The target was thioredoxin: MIKVMSPSALEEQTKERALVVFSAPAWCAPCRALKPHVEALSNEVDYPVVDVDIDEAEAIRVMYDVMSVPRIYEFVNGEPVRELKGRTILALRTELAAE

The starting antibody Fv, with its heavy chain (HC) and light chain (LC) each numbered sequentially: VH: EVKLHQSGAELVNPGASVKISCKAPGYTSLVPRMEWVKQRPGHGLEWIGEIDLDENVPNYNEKFKDKATFTADTSSNTAYMQLSSLTSDDSAVYYCAKRRFLYWGQGTTVTVSS VL: DIELTQSPSSMYASLGERVTITCKASQDVGRGVNWFQQKPGKSPKTLIYHASYLMDGVPSRFSGSGSGQDYSLIISSLEFEDMGIYYCLQDKNLPHTFGGGTKLELK

This is the structural model for those sequences.
Amino acid sequence: MIKVMSPSALEEQTKERALVVFSAPAWCAPCRALKPHVEALSNEVDYPVVDVDIDEAEAIRVMYDVMSVPRIYEFVNGEPVRELKGRTILALRTELAAE
Amino acid sequence: EVKLHQSGAELVNPGASVKISCKAPGYTSLVPRMEWVKQRPGHGLEWIGEIDLDENVPNYNEKFKDKATFTADTSSNTAYMQLSSLTSDDSAVYYCAKRRFLYWGQGTTVTVSS
Amino acid sequence: DIELTQSPSSMYASLGERVTITCKASQDVGRGVNWFQQKPGKSPKTLIYHASYLMDGVPSRFSGSGSGQDYSLIISSLEFEDMGIYYCLQDKNLPHTFGGGTKLELK
Repeated sequence: MIKVMSPSALEEQTKERALVVFSAPAWCAPCRALKPHVEALSNEVDYPVVDVDIDEAEAIRVMYDVMSVPRIYEFVNGEPVRELKGRTILALRTELAAE
Repeated sequence: EVKLHQSGAELVNPGASVKISCKAPGYTSLVPRMEWVKQRPGHGLEWIGEIDLDENVPNYNEKFKDKATFTADTSSNTAYMQLSSLTSDDSAVYYCAKRRFLYWGQGTTVTVSS
Repeated sequence: DIELTQSPSSMYASLGERVTITCKASQDVGRGVNWFQQKPGKSPKTLIYHASYLMDGVPSRFSGSGSGQDYSLIISSLEFEDMGIYYCLQDKNLPHTFGGGTKLELK
């Protein structure tokens, strides 16, 4: 996964297709449970899978008004276009294939 | 970059109502809130309230609860504000804003005739 | 309601001058202060959010600082296109509130 901490770094990674994972691993147990699945997914896909820790990337958290974690979004051309609800690699593969 | 498009200027009679639209590009529920702001000529700005575009749930500044009514069309990501019982004090430029106040609409001028 | 007091209410400044505009909140709003610019007849343009973060496309001569109750917007070297009215706003507490503005004019 690619860790980003600034809005400009996020924009660079999401120019085309990307997945963006909003998390807070310091206090969010579901985020920690999700991490192996999204890390494995990042090794299967040919587009960026971006890791945003909202406690470290405050500028991104505020810019996107992130109110809850974990959240997974597909970005196209710098815009979030779909929220993914899967929390396992099998569920995420199924959602991504349903495109 | 979020681009907000508001409906055009309105010239209205006292006692009438007006409905302003604000369309946002929004493909997801990541940032569902739309803010509404009033700016009178030569005065500061006032927060009218906000609406959750996904749940269609408004939250009004107490000062405006009897003046403004918020609605939303979630499928088109469009928010609406209706202003009722118009008086000269309602003559202003009205803005929508998203991601709290990071992105602003172009404004809609409402002029209540004297 | 939280009052935001901007200083000065208006000022004249020369090209290349360092400009400082302040915003004082009546209560602690943490880092929940934004700064925006408005030119005559135009919509607001946010420059700084969360006290100190620069919006994309905003020149690096703009900066923001502060927390708690005291905030500043700084223009390190004034340019002609920086003329207009500058506002602070707080988005920490409801109702959200705005400063009275600072009109910046060329000397």

All structures and changes in binding described here were predicted by computation, and none was measured.

## Mutant 1

With HC Arg99Pro, LC Tyr49Ala and LC Tyr53Arg, predicted affinity fell sharply from that of the starting design. HC Arg99, in CDR-H3, had rested against target Tyr64. LC Tyr49, a framework residue, had covered target Val62 and Met63 and hydrogen-bonded to the Ala59 backbone, while LC Tyr53, in CDR-L2, had lain against target Glu58 and Ala59. No reliable complex emerged, but losing both rings probably left this target helix poorly covered.

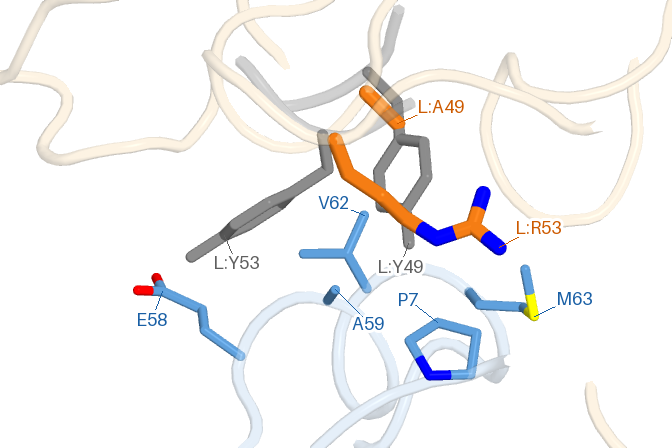
LC Tyr53Arg and Tyr49Ala, with old side chains in gray, new ones in orange, and target Pro7, Glu58, Ala59, Val62 and Met63 in blue. In every panel, a dashed line is a polar contact in that particular model; only those that persist from model to model count as bonds in the text.

## Mutant 2

The calculation disfavored HC Arg100Asn, LC Arg31Tyr and LC Tyr53Asn relative to the start. HC Arg100, in CDR-H3, had formed a salt bridge with target Asp65. Target Glu58 had received both a salt bridge from LC Arg31, in CDR-L1, and a hydrogen bond from LC Tyr53. The new contacts were uncertain, but neutral side chains presumably suited these acidic partners less well.

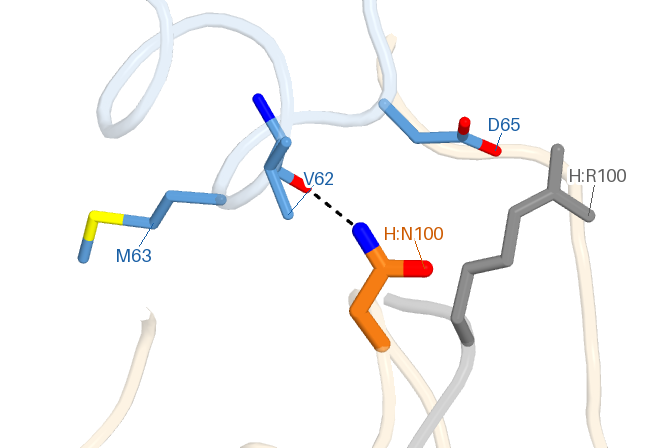
HC Arg100Asn beside target Val62, Met63 and Asp65.

## Mutant 3

HC Arg99Lys, LC Tyr49Asp and LC Tyr53Glu sent predicted affinity far below the starting level. Lysine preserved the charge at HC 99, but the two tyrosines on the target helix became carboxylates. Lost packing and repulsion from target Glu58 were plausible causes, though there was no dependable structure to check.

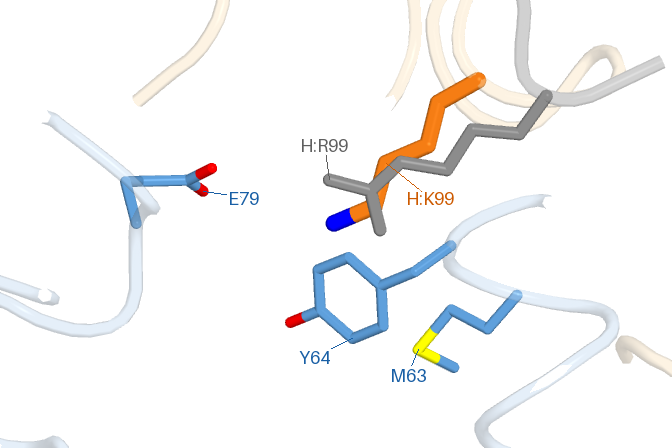
HC Arg99Lys near target Met63, Tyr64 and Glu79.

## Mutant 4

Also made from the start, the combination of HC Arg33Tyr, HC Arg100Lys and LC Tyr49Asp was strongly disfavored by the calculation. HC Arg33, in CDR-H1, had shared target Asp65 with HC Arg100, so both salt bridges were put at risk as the LC Tyr49 ring was removed. The mutant could not be placed with confidence.

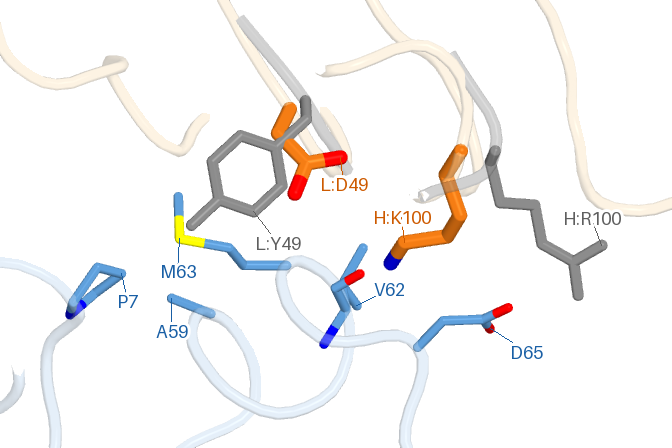
LC Tyr49Asp and HC Arg100Lys laid onto the earlier design's pose, with target Ala59, Val62, Met63 and Asp65.

## Mutant 5

With HC Val31Asn and LC Tyr53Phe, predicted affinity rose, making this the best design so far. In CDR-H1, HC Val31 had touched target Tyr64 and Asp65, whereas asparagine touched only Asp65. LC Phe53 kept the ring against target Glu58 and Ala59 but gave up the hydrogen bond to Glu58. That bond seemed dispensable, although the contacts did not explain the gain.

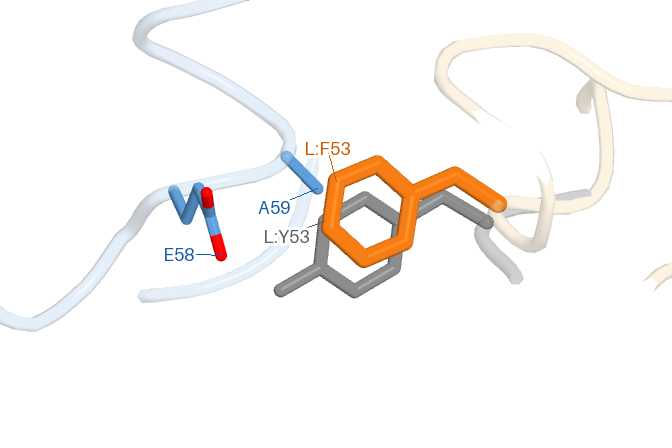
LC Tyr53Phe beside target Glu58 and Ala59.

## Mutant 6

Adding HC Thr28Asn, HC Ser29Pro and LC Ser52Lys to mutant 5 was favored by the calculation, and all three swaps were carried forward. In CDR-H1, HC Asn28 settled against target Pro80, which threonine had only grazed. HC Ser29 had just brushed target Tyr73, but proline lay against Tyr73, Val81 and Arg82. Nearby, HC Asn31 gained a hydrogen bond to the backbone of target Tyr64. LC Lys52, in CDR-L2, made marginal contact with target Glu58, where serine had made no lasting contact.

Proline restricts the backbone and offers a nonpolar ring, so it may have helped fit the loop to the target's strands. Its contribution was not isolated.

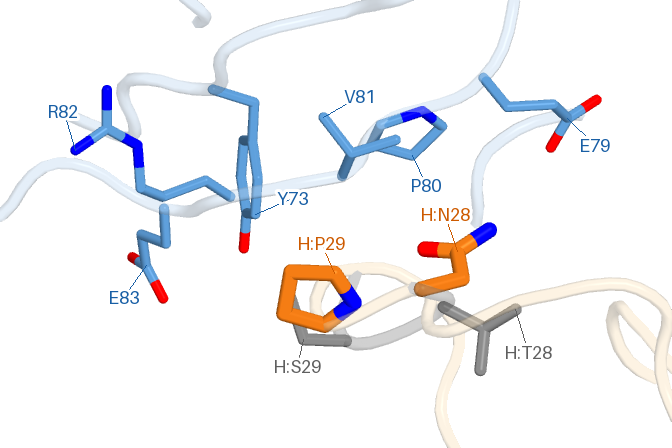
HC Ser29Pro and Thr28Asn with target Tyr73 and the stretch from Glu79 to Glu83.

## Mutant 7

Predicted affinity fell steeply when mutant 6 received HC Arg33Lys, HC Arg99Val and LC Tyr49Phe. Despite its charge, HC Lys33 lost the salt bridge to target Asp65, suggesting that arginine's reach and forked tip mattered. In mutant 6, HC Arg99 had touched target Tyr64, paired with Glu79 and hydrogen-bonded to the Met63 backbone, whereas valine merely leaned on Met63. LC Phe49 still met target Ala59 and Met63 but lost the backbone hydrogen bond and the contact with Val62.

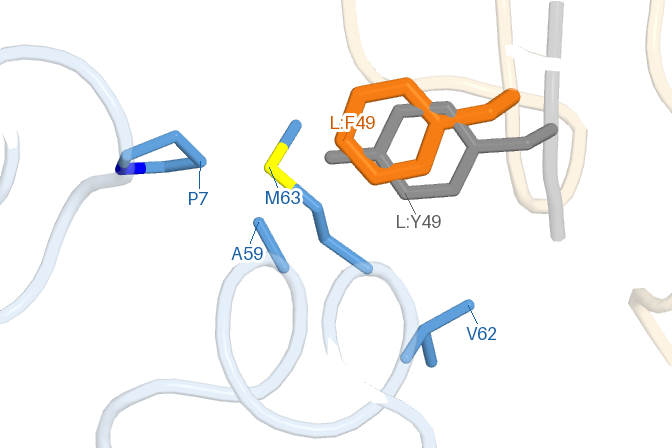
LC Tyr49Phe among target Pro7, Ala59, Val62 and Met63.

## Mutant 8

HC Asp54Ser, LC Gly30Ser and LC Val33Leu raised predicted affinity over mutant 6, giving a new best design so far. HC 54 lay in CDR-H2 and the other two positions in CDR-L1. None engaged the target consistently before or after the swaps, so direct contacts offered no explanation. An indirect effect on loop shape or overall charge was possible.

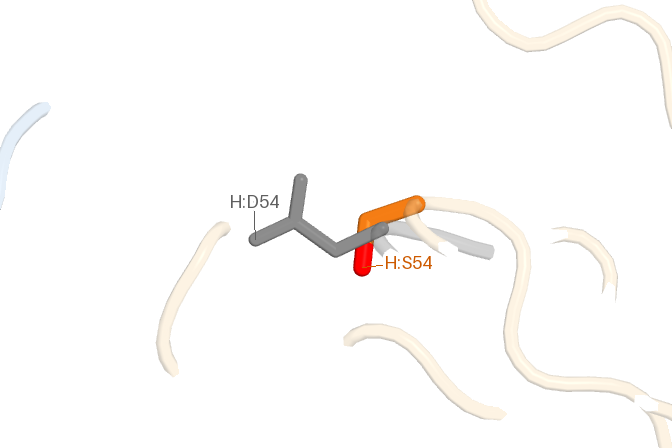
HC Asp54Ser, with no target residue close enough to be drawn.

## Mutant 9

Against mutant 8, the calculation heavily disfavored HC Asn31Lys, LC Tyr49Arg and LC Phe53Leu. These swaps replaced the asparagine bonded to the backbone of target Tyr64, along with two rings lying on the helix. The resulting arrangement was uncertain, but long, charged side chains may have been poor substitutes at HC 31 and LC 49.

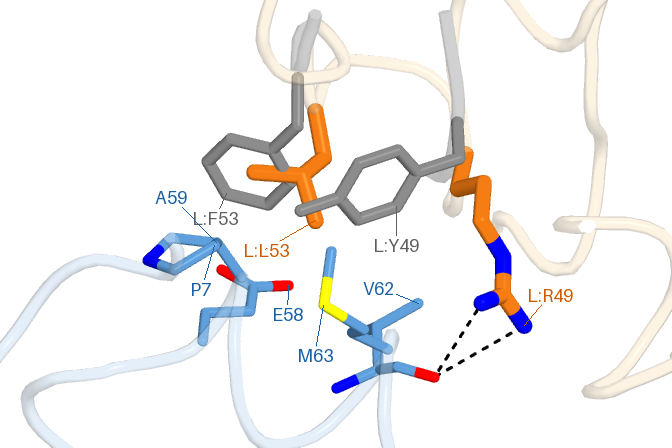
LC Tyr49Arg and Phe53Leu near target Glu58, Ala59, Val62 and Met63.

## Mutant 10

HC Arg100Lys, LC Arg31Leu and LC Tyr49His brought a large fall in predicted affinity from mutant 8. No trustworthy complex was obtained. Leucine could not reproduce the salt bridge to target Glu58, lysine may have held target Asp65 less well, and the smaller histidine ring probably covered less of the helix.

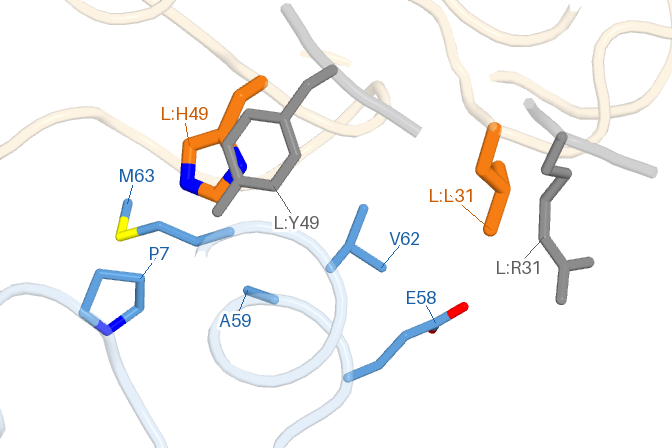
LC Tyr49His and Arg31Leu with target Glu58, Ala59, Val62 and Met63.

## Mutant 11

The pair HC Arg100Glu and LC Phe53Met was strongly disfavored by the calculation, leaving mutant 8 in place. The new geometry was unresolved, but reversing the charge at HC 100 likely turned attraction to target Asp65 into repulsion. Methionine also replaced a flat ring with a flexible chain at the position facing target Glu58 and Ala59.

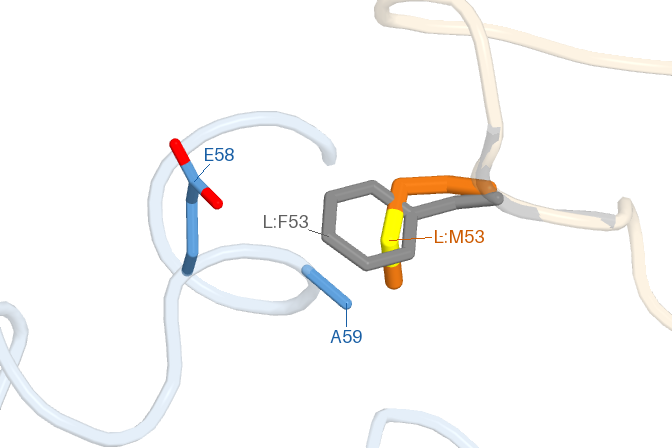
LC Phe53Met laid onto the earlier design's pose, beside target Glu58 and Ala59.

## Mutant 12

With HC Leu30Tyr, HC Leu102Pro and LC Phe53Leu, predicted affinity fell far below that of mutant 8. HC Leu30, in CDR-H1, had nestled among target Phe22, Tyr64, Tyr73 and Pro80, and HC Leu102, in CDR-H3, had touched target Met63. Tyrosine may have crowded the hydrophobic pocket, and proline may have distorted CDR-H3, but no reliable structure supported either idea.

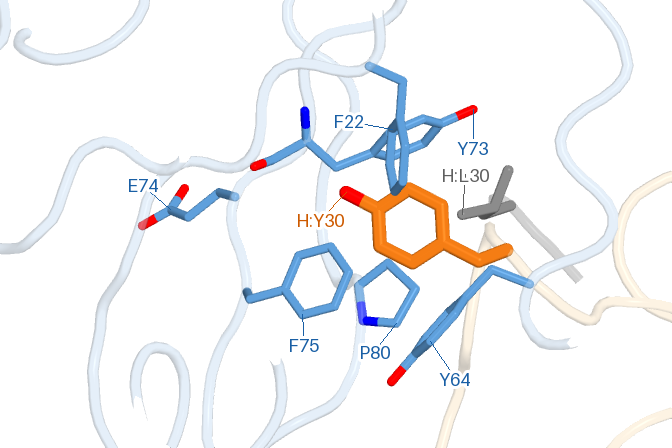
HC Leu30Tyr laid onto the earlier design's pose, among target Phe22, Tyr64, Tyr73 and Pro80.

## Mutant 13

Introducing HC Arg33Trp, LC Phe53Tyr and LC Leu94Phe into mutant 8 lowered predicted affinity greatly. Tryptophan found no lasting contact to replace the salt bridge to target Asp65, and HC Asn28 lost a hydrogen bond it had by then formed with target Glu79. These losses apparently outweighed any benefit from the restored hydrogen bond between LC Tyr53 and target Glu58. LC 94, in CDR-L3, had no regular target partner in either form.

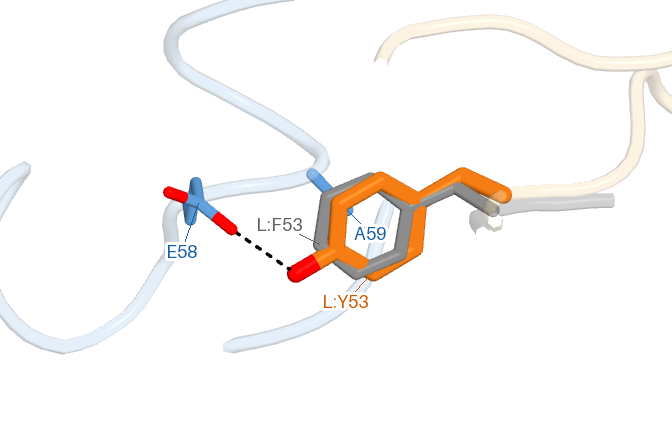
LC Phe53Tyr next to target Glu58 and Ala59.

## Mutant 14

LC His50Arg, Lys52Arg and Phe53Tyr, all in CDR-L2, were heavily disfavored by the calculation compared with mutant 8. LC His50 had hydrogen-bonded to target Glu58 while resting against it and Val62. The mutant's placement was unclear, but a compact ring may have fitted there better than arginine, even beside an acidic residue.

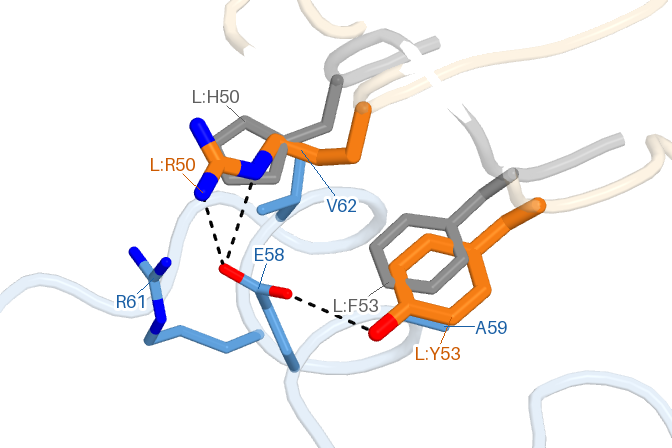
LC His50Arg and Phe53Tyr with target Glu58, Ala59, Arg61 and Val62.

## Mutant 15

When HC Pro29Ala and LC Tyr49Asp were made in mutant 8, predicted affinity fell sharply. The swaps removed the proline ring from the target's strands and the tyrosine ring from its helix, and no convincing complex remained. Because every earlier mutant with LC Asp49 had also fared badly, the cost of alanine could not be judged.

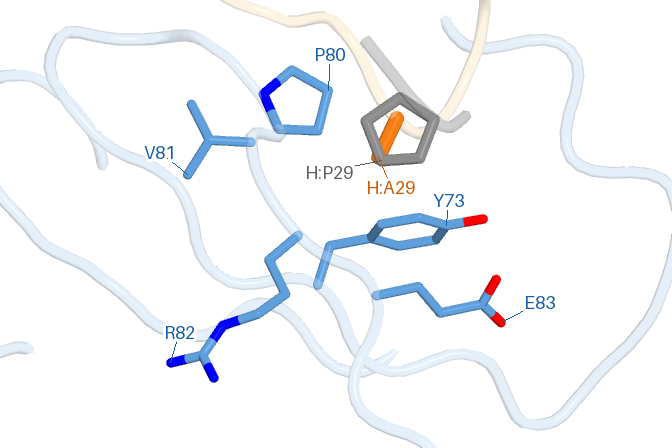
HC Pro29Ala near target Tyr73, Pro80, Val81 and Arg82.

## Mutant 16

The calculation strongly disfavored LC Arg31Trp, Phe53His and Met55Ile against mutant 8. Tryptophan removed the charge that had paired with target Glu58, and histidine made the ring at LC 53 more polar. LC Met55, in CDR-L2, had only skimmed target Met63. The first two swaps seemed the likelier causes, although the new contacts could not be established.

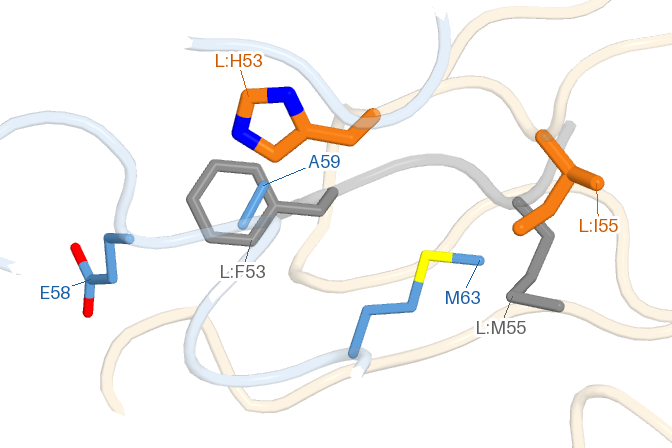
LC Phe53His and Met55Ile beside target Glu58, Ala59 and Met63.

## Mutant 17

HC Leu30Asp and LC Phe53Tyr lowered predicted affinity relative to mutant 8. Aspartate kept contact with target Tyr73 and Pro80 but lost Phe22 and Tyr64, probably because a carboxylate suited the nonpolar pocket poorly. HC Asn28 also came away from target Pro80, and HC Asn31 lost its bond to the backbone of target Tyr64.

In exchange, LC Tyr53 hydrogen-bonded to target Glu58, the HC Glu1 backbone bonded to target Glu79, and HC Pro29 reached target Pro80. These gains evidently did not compensate.

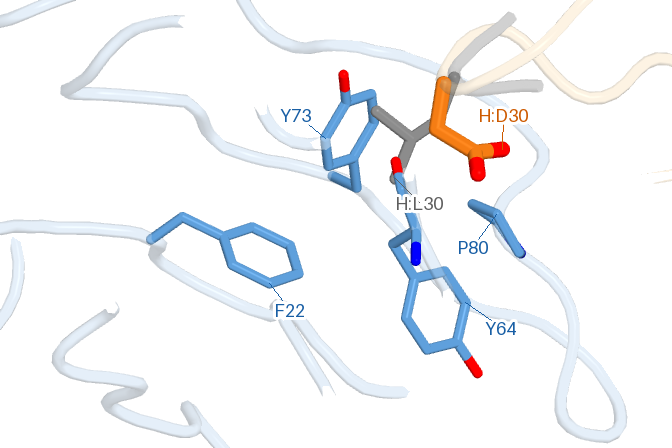
HC Leu30Asp among target Phe22, Tyr64, Tyr73 and Pro80.

## What the predictions favored

Mutant 8 was the best design overall, with predicted affinity far above the start. It carried HC Thr28Asn, Ser29Pro, Val31Asn and Asp54Ser, together with LC Gly30Ser, Val33Leu, Ser52Lys and Tyr53Phe, and its interface was modelled with confidence.

Its sequence was: VH: EVKLHQSGAELVNPGASVKISCKAPGYNPLNPRMEWVKQRPGHGLEWIGEIDLSENVPNYNEKFKDKATFTADTSSNTAYMQLSSLTSDDSAVYYCAKRRFLYWGQGTTVTVSS VL: DIELTQSPSSMYASLGERVTITCKASQDVSRGLNWFQQKPGKSPKTLIYHAKFLMDGVPSRFSGSGSGQDYSLIISSLEFEDMGIYYCLQDKNLPHTFGGGTKLELK

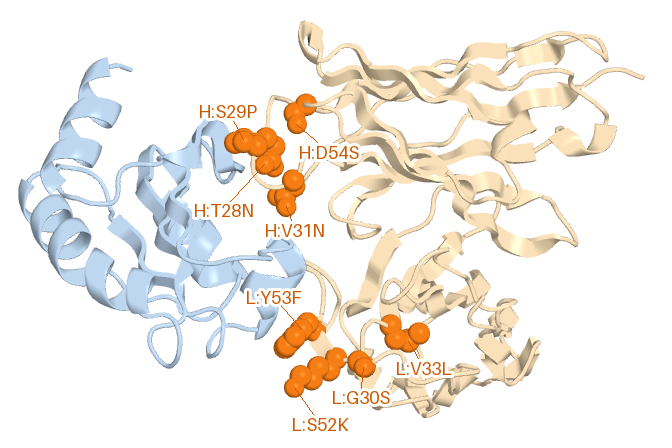
The whole final complex, with thioredoxin in pale blue, the binder in pale orange and the side chains that differ from the start as orange spheres.

Every mutant combined swaps, so preferences at single positions remained inferences. Along the target's strands, the predictions favored a closely fitted CDR-H1. HC Leu30 supplied a medium-sized hydrophobic side chain among target Phe22, Tyr64, Tyr73 and Pro80, with HC Pro29 packed alongside. Asparagines at HC 28 and 31 offered short polar side chains for hydrogen bonds to target Glu79 and the Tyr64 backbone.

On the target helix, the favored design placed rings at LC Tyr49, His50 and Phe53, and nonpolar HC Leu102 against target Met63. Around these contacts, the calculation preferred arginines for the salt bridges: HC 33 and 100 with target Asp65, HC 99 with target Glu79, and LC 31 with target Glu58.

The predictions argued against replacing those arginines, even with lysine, against acidic side chains at HC 30, HC 100, LC 49 or LC 53, and against a bulky ring at HC 30. Most consistently, they favored keeping LC Tyr49, with both its ring and its hydroxyl: every mutant that replaced it suffered a large fall in predicted affinity.